# Varying an antibody against a bacterial DUF4280 protein

The antibody in this study covers a surface of short strands and adjoining loops on a bacterial DUF4280 domain-containing protein. The patch mixes nonpolar side chains with polar ones and exposed backbone.

Target sequence: MGSFILQFGCTILCPHGGVTNVVTTNSRVRVSGSFALLATDTYTITGCPFTTPAGSHPCVTIQWQNEAKRVKVSGNPVLLQTSIGLCKAADGVVQGTALITGVQTRVRGM

Starting antibody Fv, heavy-chain and light-chain variable domains: VH: EVQLQQSGPELVKPGASVKMSCKASGYTFTSHLVHWVKQKPGQGLEWIGYIYARLDITKYNEKFKGKATLTSDKSSSTAYMELSSLTSEDSAVYYCARLTYEDYWGQGTLVTVSA VL: DIVMTQSPATLSVTPGDRVSLSCRASQSLLNLLHWYRQKSHESPRLLIKYTNELMSGIPSRFSGSGSGSDFTLSINSVEPEDVGVYYCQNDNSQDFTFGSGTKLEIK

Here is the predicted structure of the unmutated complex.
């Protein structure tokens, strides 16, 4: 049955409240009037307040999993509402998974 | 010291609405999510949703869409949850929580729905 | 939706016993699973983050293990203060689902 495809303009947060900015290379395929997001686009988190006992340790990037298996743009899988975004600090430590909202509700993919 | 102070217990009638508060102190309210959790007497924890005050973003567990409404007031560092169309199934303790690395919980607000 | 199933529902033990509490997820969580304890008439408290990271102030008799969809909280010598209900929680971006809970009692 598939899951809704993520589009530019949806909101992606780390679980601590950091906000994701996306730089996409997709200039070809739109869903609901906005470009589809790709697993290989650049996802940068800003404003994450996460700390450890050793000090400030913000999430800064997202590594995606469970991206679409069938729907791709120029060989790059699109992201789905069911995709898992691993939120990583600068040292590569995973500190939770991305929270996704504002996803378009017209176009599904697999 | 981080604190989440919740409003007092509510005794309400079926069909009414109730709005409870969660006042945050000791940290920058707008920089963190506030989660809400339900616990019926003698039962487990149910995640309701969160609110992110900086951007006025909310996310709800599907079970609670239409039942719970989350809002906030940045100037008073207070998160709110309103429960509508109350039934006996809504009788529970409701917690607010900040679940970044270390967890901070409010003391809970008891809602009792009784004819 | 992710379903978190804990077993047993209730565990009655004698002080000094070694115990294990199970949490099973309906799909893989990698290591993104946390453990809370709720004592009677108190708010929940985080014990273990990311499967096996003990929070500050939690006694070393507590440990966590597992990966993927099967996770375990262990207490190597139960003390009377350990009574309460233990919940696992996934850190999946779509939901912050809690498990069904395991009540730990002293005989």
């Amino acid at each position: 049955m598939g899951s809704f495809i993520l589009q530019f303009g949806c909101t992606i947060l780390c679980p601590h409240g950091g906000v994701t900015n996306v730089v996409t290379t997709n200039s070809r395929v739109r869903v609901s009037g906005s470009f589809a997001l790709l697993a290989t686009d650049t996802y940068t988190i800003t404003g994450c307040p996460f700390t450890t006992p050793a000090g400030s340790h913000p999430c800064v990037t997202i590594q995606w999993q469970n991206e679409a298996k069938r729907v791709k743009v120029s060989g790059n899988p699109v992201l789905l509402q069911t995709s898992i975004g691993l939120c990583k600090a600068a040292d590569g430590v995973v500190q939770g998974t991305a929270l996704i909202t504002g996803v378009q509700t017209r176009v599904r993919g697999m | 010291e981080v604190q989440l102070q919740q409003s007092g217990p509510e005794l309400v009638k079926p069909g009414a609405s109730v709005k409870m508060s969660c006042k945050a102190s000791g940290y920058t309210f707008t920089s963190h999510l506030v989660h809400w959790v339900k616990q019926k007497p003698g039962q487990g924890l149910e995640w309701i949703g969160y609110i992110y005050a900086r951007l006025d973003i909310t996310k709800y567990n599907e079970k609670f869409k239409g039942k719970a409404t989350l809002t906030s007031d940045k100037s008073s560092s207070t998160a709110y949850m309103e429960l509508s169309s109350l039934t006996s199934e809504d009788s529970a303790v409701y917690y607010c929580a900040r679940l970044t690395y270390e967890d901070y919980w409010g003391q809970g607000t008891l809602v009792t729905v009784s004819a | 939706d992710i379903v978190m199933t804990q077993s047993p529902a209730t565990l009655s033990v004698t002080p000094g016993d070694r115990v294990s509490l199970s949490c099973r997820a309906s799909q893989s969580l990698l290591n993104l699973l946390h453990w809370y304890r709720q004592k009677s008439h108190e708010s929940p408290r985080l014990l273990i983050k990311y499967t096996n990271e003990l929070m500050s102030g939690i006694p070393s008799r507590f440990s966590g293990s597992g990966s993927g969809s099967d996770f375990t909280l262990s207490i190597n010598s139960v003390e009377p203060e350990d009574v309460g209900v233990y919940y696992c929680q996934n850190d999946n971006s779509q939901d912050f689902t809690f498990g069904s809970g395991t009540k730990l009692e002293i005989k």

Residues are numbered sequentially along each chain, rather than by an antibody convention. All structures are predicted, and every effect comes from comparing computed interfaces rather than from measurement.

At the outset, the heavy-chain loops lie over the target's Thr11 to Val19 stretch and its Pro49 to Pro53 loop. The light-chain loops mainly cover target Leu86 and Gln95 to Leu99. Each round alters the parent sequence, meaning the best design so far, and is judged against it.

## Round 1: Heavy-chain Leu33Phe + Tyr52Phe + Thr100Gly

In CDR-H1, Leu33 rests on target Gly17. Tyr52 in CDR-H2 contacts target Leu13 and Gly17 and hydrogen-bonds to the Gly17 backbone, while Thr100 in CDR-H3 lies against target His16 and Phe50.

The variant outperforms the starting antibody in silico and becomes the parent sequence. Phe33 spreads across target Leu13, Pro15, His16, Gly17 and Leu99. Phe52 keeps its packing without the hydrogen bond, Gly100 only grazes target Phe50, and light-chain Phe96 loses contact with target Leu99. The broad ring at position 33 plausibly makes up for these losses, although no change is tested alone.

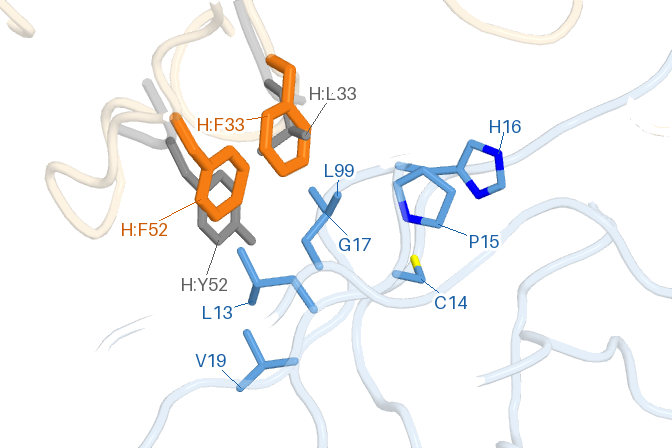
Heavy-chain Leu33Phe and Tyr52Phe near target Leu13, Pro15, Gly17 and Leu99, with old side chains in gray, new ones in orange and target residues in blue. Each close-up shows one of several predicted models, with close polar atoms joined by dashes; a bond that most other predictions lack is treated as absent in the text.

## Round 2: Heavy-chain Ser31Lys + His32Tyr

These neighbors sit in CDR-H1. Ser31 brushes target His16 and Pro49, and His32 leans on Pro49.

Together, the changes are predicted to boost binding, and both are carried forward. Lys31 makes only light contact with target His16, Gly17 and Pro49, while Tyr32 still lies on Pro49. Aromatic rings often stack well on proline, but the contacts differ too little to explain the gain or assign it to either change.

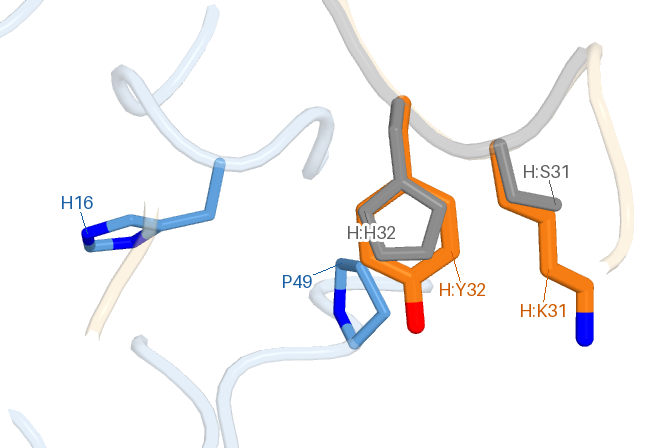
Heavy-chain Ser31Lys and His32Tyr beside target His16 and Pro49.

## Round 3: Heavy-chain Leu55Ile + light-chain Tyr50Ile + Ser93Asp

Heavy-chain Leu55 in CDR-H2 now only skims target Thr11, Leu13 and Val19. Light-chain Tyr50 in CDR-L2 contacts target Phe50 and Gln95 and hydrogen-bonds to the Gln95 backbone. The backbone of light-chain Ser93, in CDR-L3, forms a hydrogen bond with target Thr97.

This combination underperforms badly in silico and is dropped. The complex cannot be modelled reliably, so the new contacts are unknown. Isoleucine cannot supply tyrosine's hydrogen bond, and aspartate brings a charge close to the target, but either explanation is conjecture.

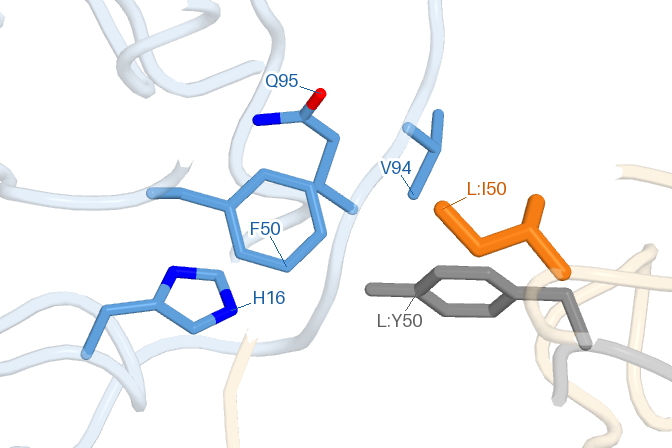
Light-chain Tyr50Ile with target His16, Phe50, Val94 and Gln95.

## Round 4: Heavy-chain Leu99Glu + light-chain Asp91Gly

Heavy-chain Leu99 in CDR-H3 has no consistent contact with the target. Light-chain Asp91 in CDR-L3 just reaches target Thr97.

The pair is predicted to diminish binding sharply, so the parent sequence stands. Glu99 grazes target Pro15, and Gly91 makes no lasting contact. A charge beside nonpolar proline may be costly, or glycine may loosen CDR-L3.

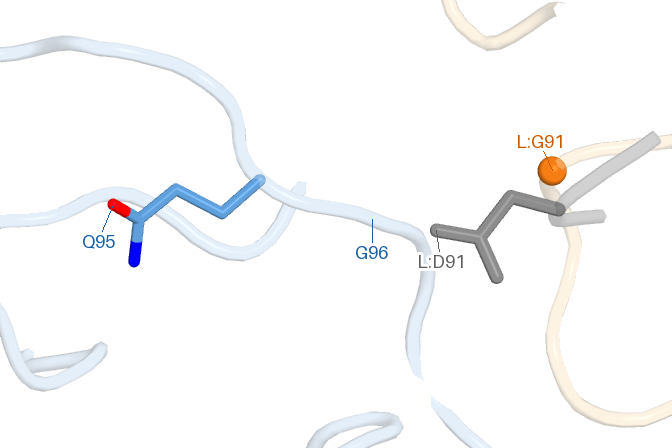
Light-chain Asp91Gly near target Gln95 and Gly96.

## Round 5: Light-chain Leu32His + Asn92Ala + Ser93Ala

Leu32 in CDR-L1 sits against target Gly96. In CDR-L3, Asn92 lightly touches target Thr97, to which Ser93 is hydrogen-bonded through its backbone.

In silico, the variant underperforms by a wide margin and is discarded. No trustworthy arrangement of the complex emerges. All the changed residues face the same short stretch of target, so replacing nonpolar leucine while trimming the CDR-L3 side chains may remove too much support there.

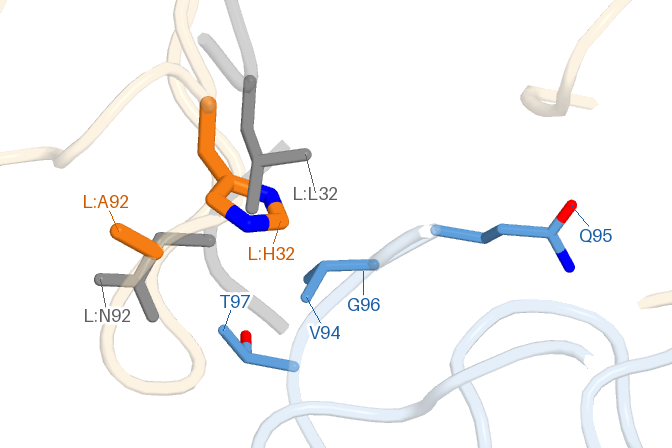
Light-chain Leu32His and Asn92Ala along target Val94 to Thr97.

## Round 6: Light-chain Asn31Tyr

Asn31 lies in CDR-L1 and makes no regular contact with the target. Tyrosine is larger and has a longer reach.

A steep fall in predicted binding follows, and Asn31 stays. Tyr31 only brushes target Leu86 and Val94, but contacts shift elsewhere. Heavy-chain Phe33 leaves target Gly17, and heavy-chain Tyr101 trades target Thr52 and Pro53 for Gln95. Heavy-chain Lys31 settles on target Pro49, and heavy-chain Arg54 hydrogen-bonds to the Gly17 backbone. In this parent sequence, the ring seems to tip the antibody into a less favorable position.

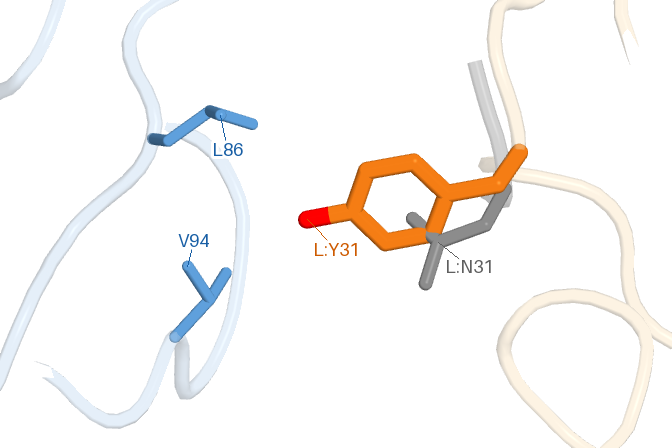
Light-chain Asn31Tyr near target Leu86 and Val94, with the previous antibody superimposed on the new pose.

## Round 7: Light-chain Asn92Phe

Asn92 in CDR-L3 has only a glancing contact with target Thr97. The change swaps a small polar amide for a nonpolar ring.

Phenylalanine is predicted to boost binding and joins the parent sequence. It packs against target Ile84 and Thr97, probably burying nonpolar surface that asparagine leaves uncovered. Because it comes alone, the gain belongs to this change.

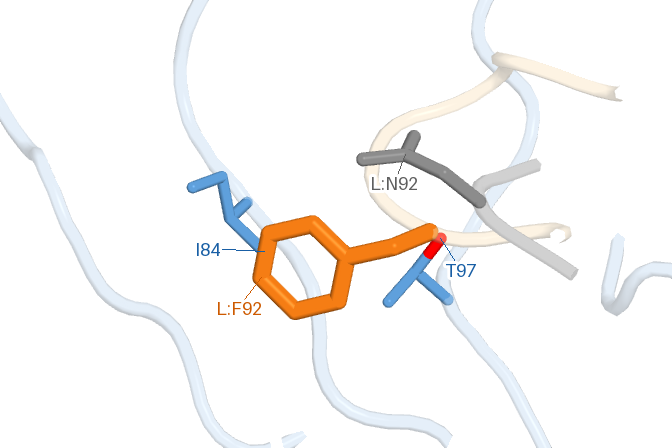
Light-chain Asn92Phe beside target Ile84 and Thr97.

## Round 8: Heavy-chain Arg54Ile

Arg54 in CDR-H2 skims target Gly17 and Val19.

The isoleucine variant underperforms in silico and is set aside. Ile54 holds no steady contact with the target. A short, branched side chain probably lacks arginine's reach, and its nonpolar surface brings little benefit without a partner.

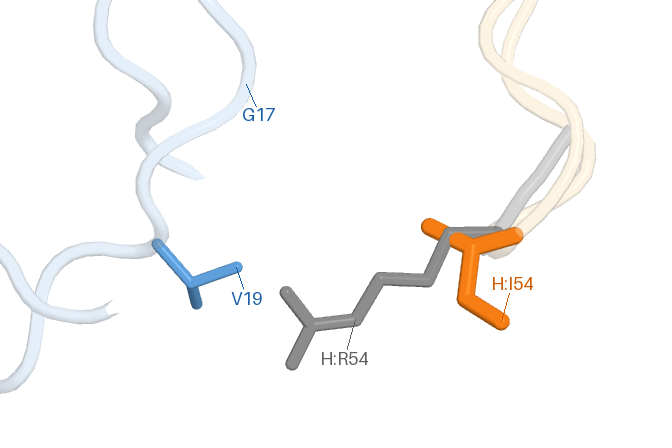
Heavy-chain Arg54Ile with target Gly17 and Val19.

## Round 9: Light-chain Asn31Tyr

This change returns in a parent sequence that now carries light-chain Phe92. Asn31 still has no stable contact with the target.

This time predicted binding is essentially unchanged, and the parent sequence is kept. Tyr31 lies against target Val94 and hydrogen-bonds to its backbone, with no net benefit. Phe92 is the only sequence difference from round 6, so it may steady the antibody enough to accommodate the tyrosine.

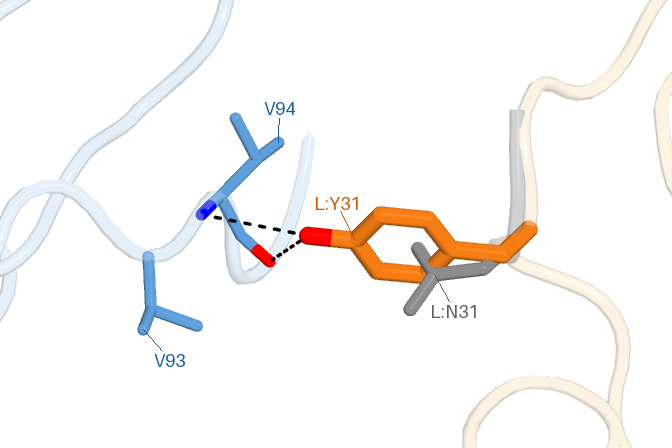
Light-chain Asn31Tyr next to target Val93 and Val94.

## Round 10: Heavy-chain Val34Ile

Val34 follows Phe33 in CDR-H1 and does not engage the target.

The variant performs on a par with the parent sequence in silico and is not adopted. Ile34 also stays clear of the target, so the extra carbon probably matters little to the interface.

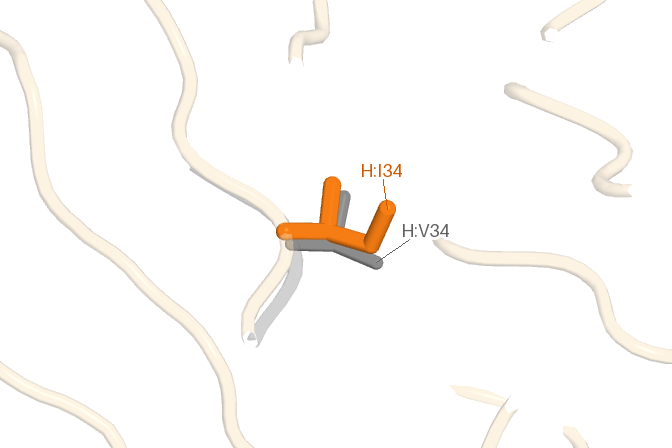
Heavy-chain Val34Ile, with no target residue near enough to show.

## Round 11: Light-chain Asn31Tyr + Thr51Ala

Neither Asn31 in CDR-L1 nor Thr51 in CDR-L2 keeps contact with the target.

Predicted binding stays about level, and neither change is retained. Tyr31 again contacts target Val94 and bonds to its backbone, while Ala51 remains out of contact. The resemblance to round 9 suggests that shortening residue 51 has little effect.

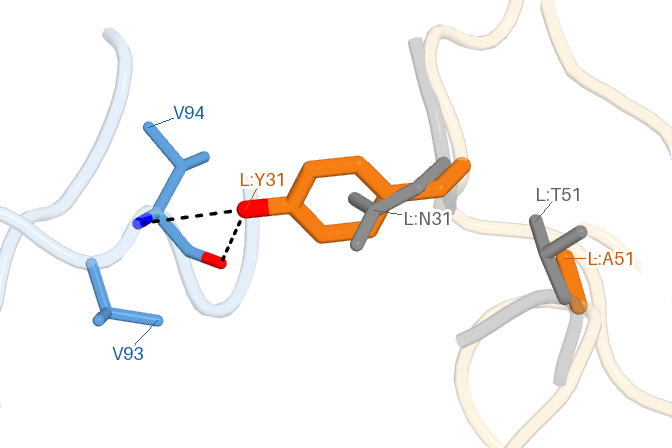
Light-chain Asn31Tyr and Thr51Ala, shown with target Val93 and Val94.

## Round 12: Heavy-chain Phe52Trp + light-chain Asp91Leu

Heavy-chain Phe52 covers target Leu13 and Gly17. Light-chain Asp91 makes slight contact with target Thr97.

These changes are predicted to diminish binding greatly, and both are dropped. Trp52 extends its packing to target Val19, and Leu91 still only grazes Thr97. Light-chain Phe96, which has regained target Leu99 in the parent sequence, loses it again. The bulkier indole or the loss of aspartate could disturb the fit, despite the added contact.

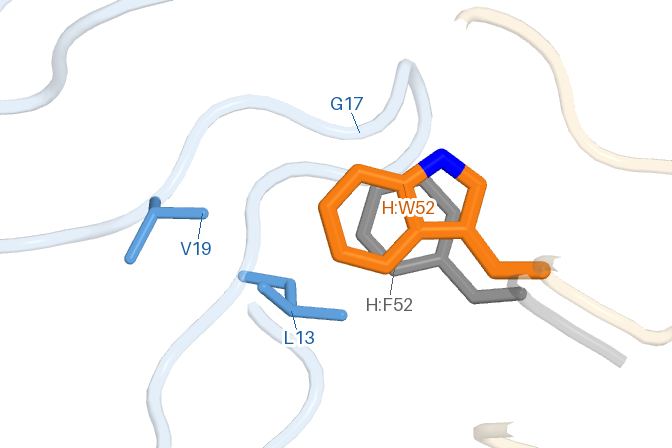
Heavy-chain Phe52Trp over target Leu13, Gly17 and Val19.

## Round 13: Heavy-chain Tyr32Gln + light-chain Tyr50Ile

Heavy-chain Tyr32 rests on target Pro49. Light-chain Tyr50 contacts target Phe50 and Gln95 and bonds to the Gln95 backbone.

Without these tyrosines the antibody underperforms in silico, so both stay. Gln32 merely brushes target His16 and Pro49, and Ile50 keeps Phe50 but loses Gln95. Heavy-chain Tyr101 moves from target Thr52 and Pro53 toward His16 and Pro49. Light-chain Leu32 picks up target Gln95, while light-chain Gln94 loses its hydrogen bond to the target's Ile100 backbone. Either ring may help hold the surrounding loops in place.

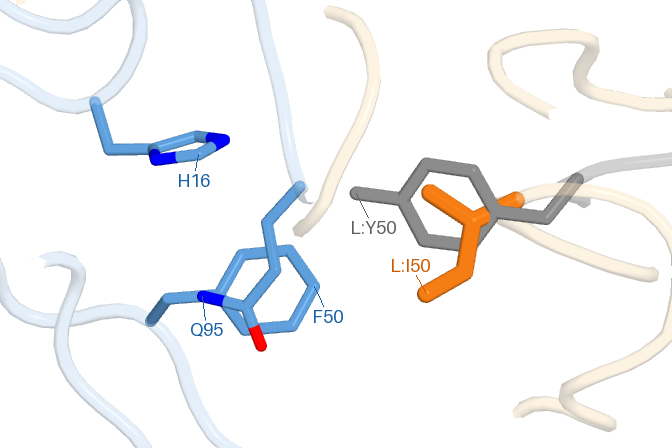
Light-chain Tyr50Ile near target His16, Phe50 and Gln95.

## Round 14: Light-chain Asp91Leu

Asp91, with its faint contact to target Thr97, is now changed alone.

Leucine is predicted to diminish binding and is not kept. It touches Thr97 just as lightly, and light-chain Gln94 gains a hydrogen bond to the target's Ala98 backbone. These contacts do not explain the loss. Aspartate may help shape CDR-L3, which would also fit the glycine variant in round 4. The larger drop in round 12 suggests that heavy-chain Trp52 adds a cost there.

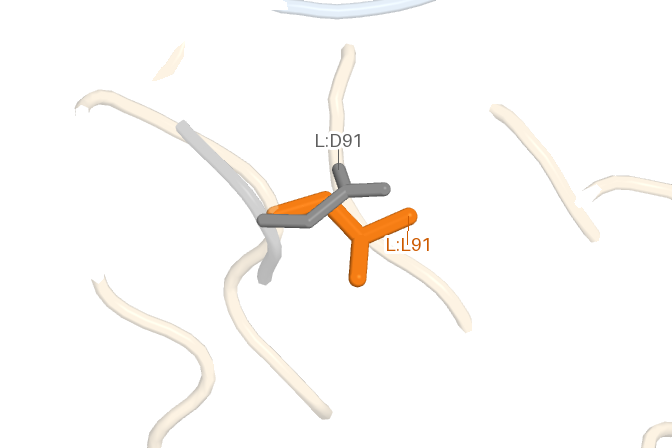
Light-chain Asp91Leu, with no target residue close enough to draw.

## Round 15: Heavy-chain Tyr32His + Ile57Val

Tyr32 lies on target Pro49, and Ile57 in CDR-H2 now contacts target Thr101.

The result is a near tie in silico, leaving the parent sequence in place. His32 preserves the packing on Pro49, while the shorter Val57 only just reaches Thr101. Either ring appears workable at position 32, which cautions against crediting tyrosine alone for round 2.

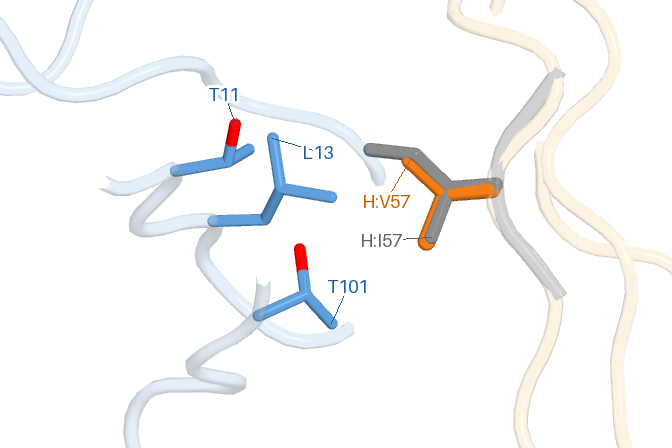
Heavy-chain Ile57Val with target Thr11, Leu13 and Thr101.

## Round 16: Heavy-chain Tyr32Gln + light-chain Leu32Asp

Heavy-chain Tyr32 covers target Pro49, and light-chain Leu32 presses on target Gly96.

The variant underperforms severely in silico and is rejected. Gln32 grazes target His16 and Pro49, and Asp32 grazes Gly96 and Thr97. Heavy-chain Tyr101 leaves target Thr52 and Pro53 and gains His16, as in round 13, which also contains Gln32. Light-chain Tyr50 gains a hydrogen bond to target His16. Losing the ring probably unsettles CDR-H3, and aspartate seems a poor substitute for nonpolar packing, but their costs cannot be separated.

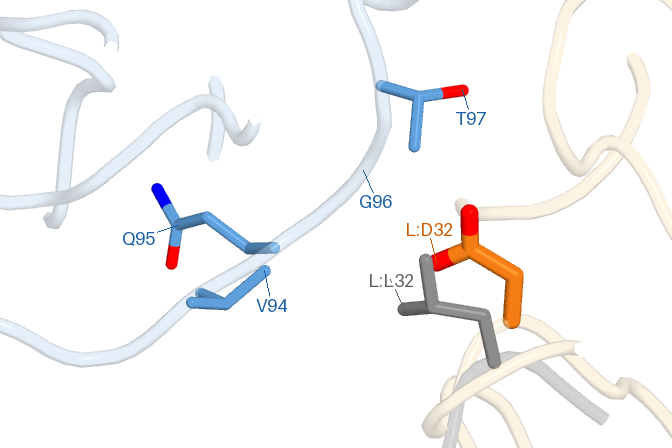
Light-chain Leu32Asp beside target Val94, Gln95, Gly96 and Thr97.

## The resulting antibody

The best design comes from round 7 and carries heavy-chain Ser31Lys + His32Tyr + Leu33Phe + Tyr52Phe + Thr100Gly and light-chain Asn92Phe. It far outperforms the starting antibody in silico, and its interface is predicted with confidence.

Final sequence: VH: EVQLQQSGPELVKPGASVKMSCKASGYTFTKYFVHWVKQKPGQGLEWIGYIFARLDITKYNEKFKGKATLTSDKSSSTAYMELSSLTSEDSAVYYCARLGYEDYWGQGTLVTVSA VL: DIVMTQSPATLSVTPGDRVSLSCRASQSLLNLLHWYRQKSHESPRLLIKYTNELMSGIPSRFSGSGSGSDFTLSINSVEPEDVGVYYCQNDFSQDFTFGSGTKLEIK

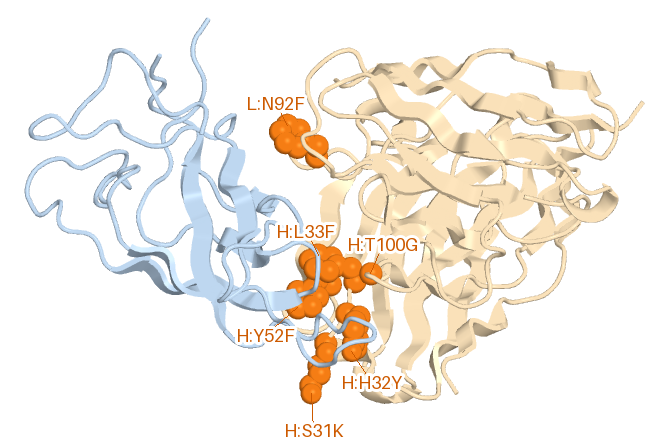
The whole final complex, with the target in pale blue, the antibody in pale orange and side chains that differ from the start as orange spheres.

## What this target wants from a binder

The predictions favor aromatic rings over the target's nonpolar patches. Light-chain Phe92, on target Ile84 and Thr97, has the clearest support. Heavy-chain Phe33 and Phe52, introduced as part of a group, cover the target's Leu13 to Gly17 stretch. Heavy-chain position 32 suits tyrosine or histidine against target Pro49, alongside heavy-chain Tyr101 on target Phe50, Thr52 and Pro53. Heavy-chain Tyr50 and light-chain Phe96, neither of them varied, rest on target Leu99.

Along target Gln95 to Ile100, the favored designs pair packing with hydrogen bonds. Light-chain Tyr50 and Gln94 bond to the target backbone, Ser93 bonds to target Thr97, and Leu32 covers target Gly96. Light-chain Asp91 and heavy-chain Arg54 are also worth keeping despite their slight contacts.

The predictions argue against leucine at light-chain 91 and isoleucine at heavy-chain 54. Evidence from combined changes also discourages polar replacements for light-chain Leu32, replacing light-chain Tyr50 or Ser93, glycine at light-chain 91, and heavy-chain Gln32, Trp52 or Glu99. Tyrosine at light-chain 31 is neutral at best, so an added contact is worth keeping only when the modelled interface improves as a whole.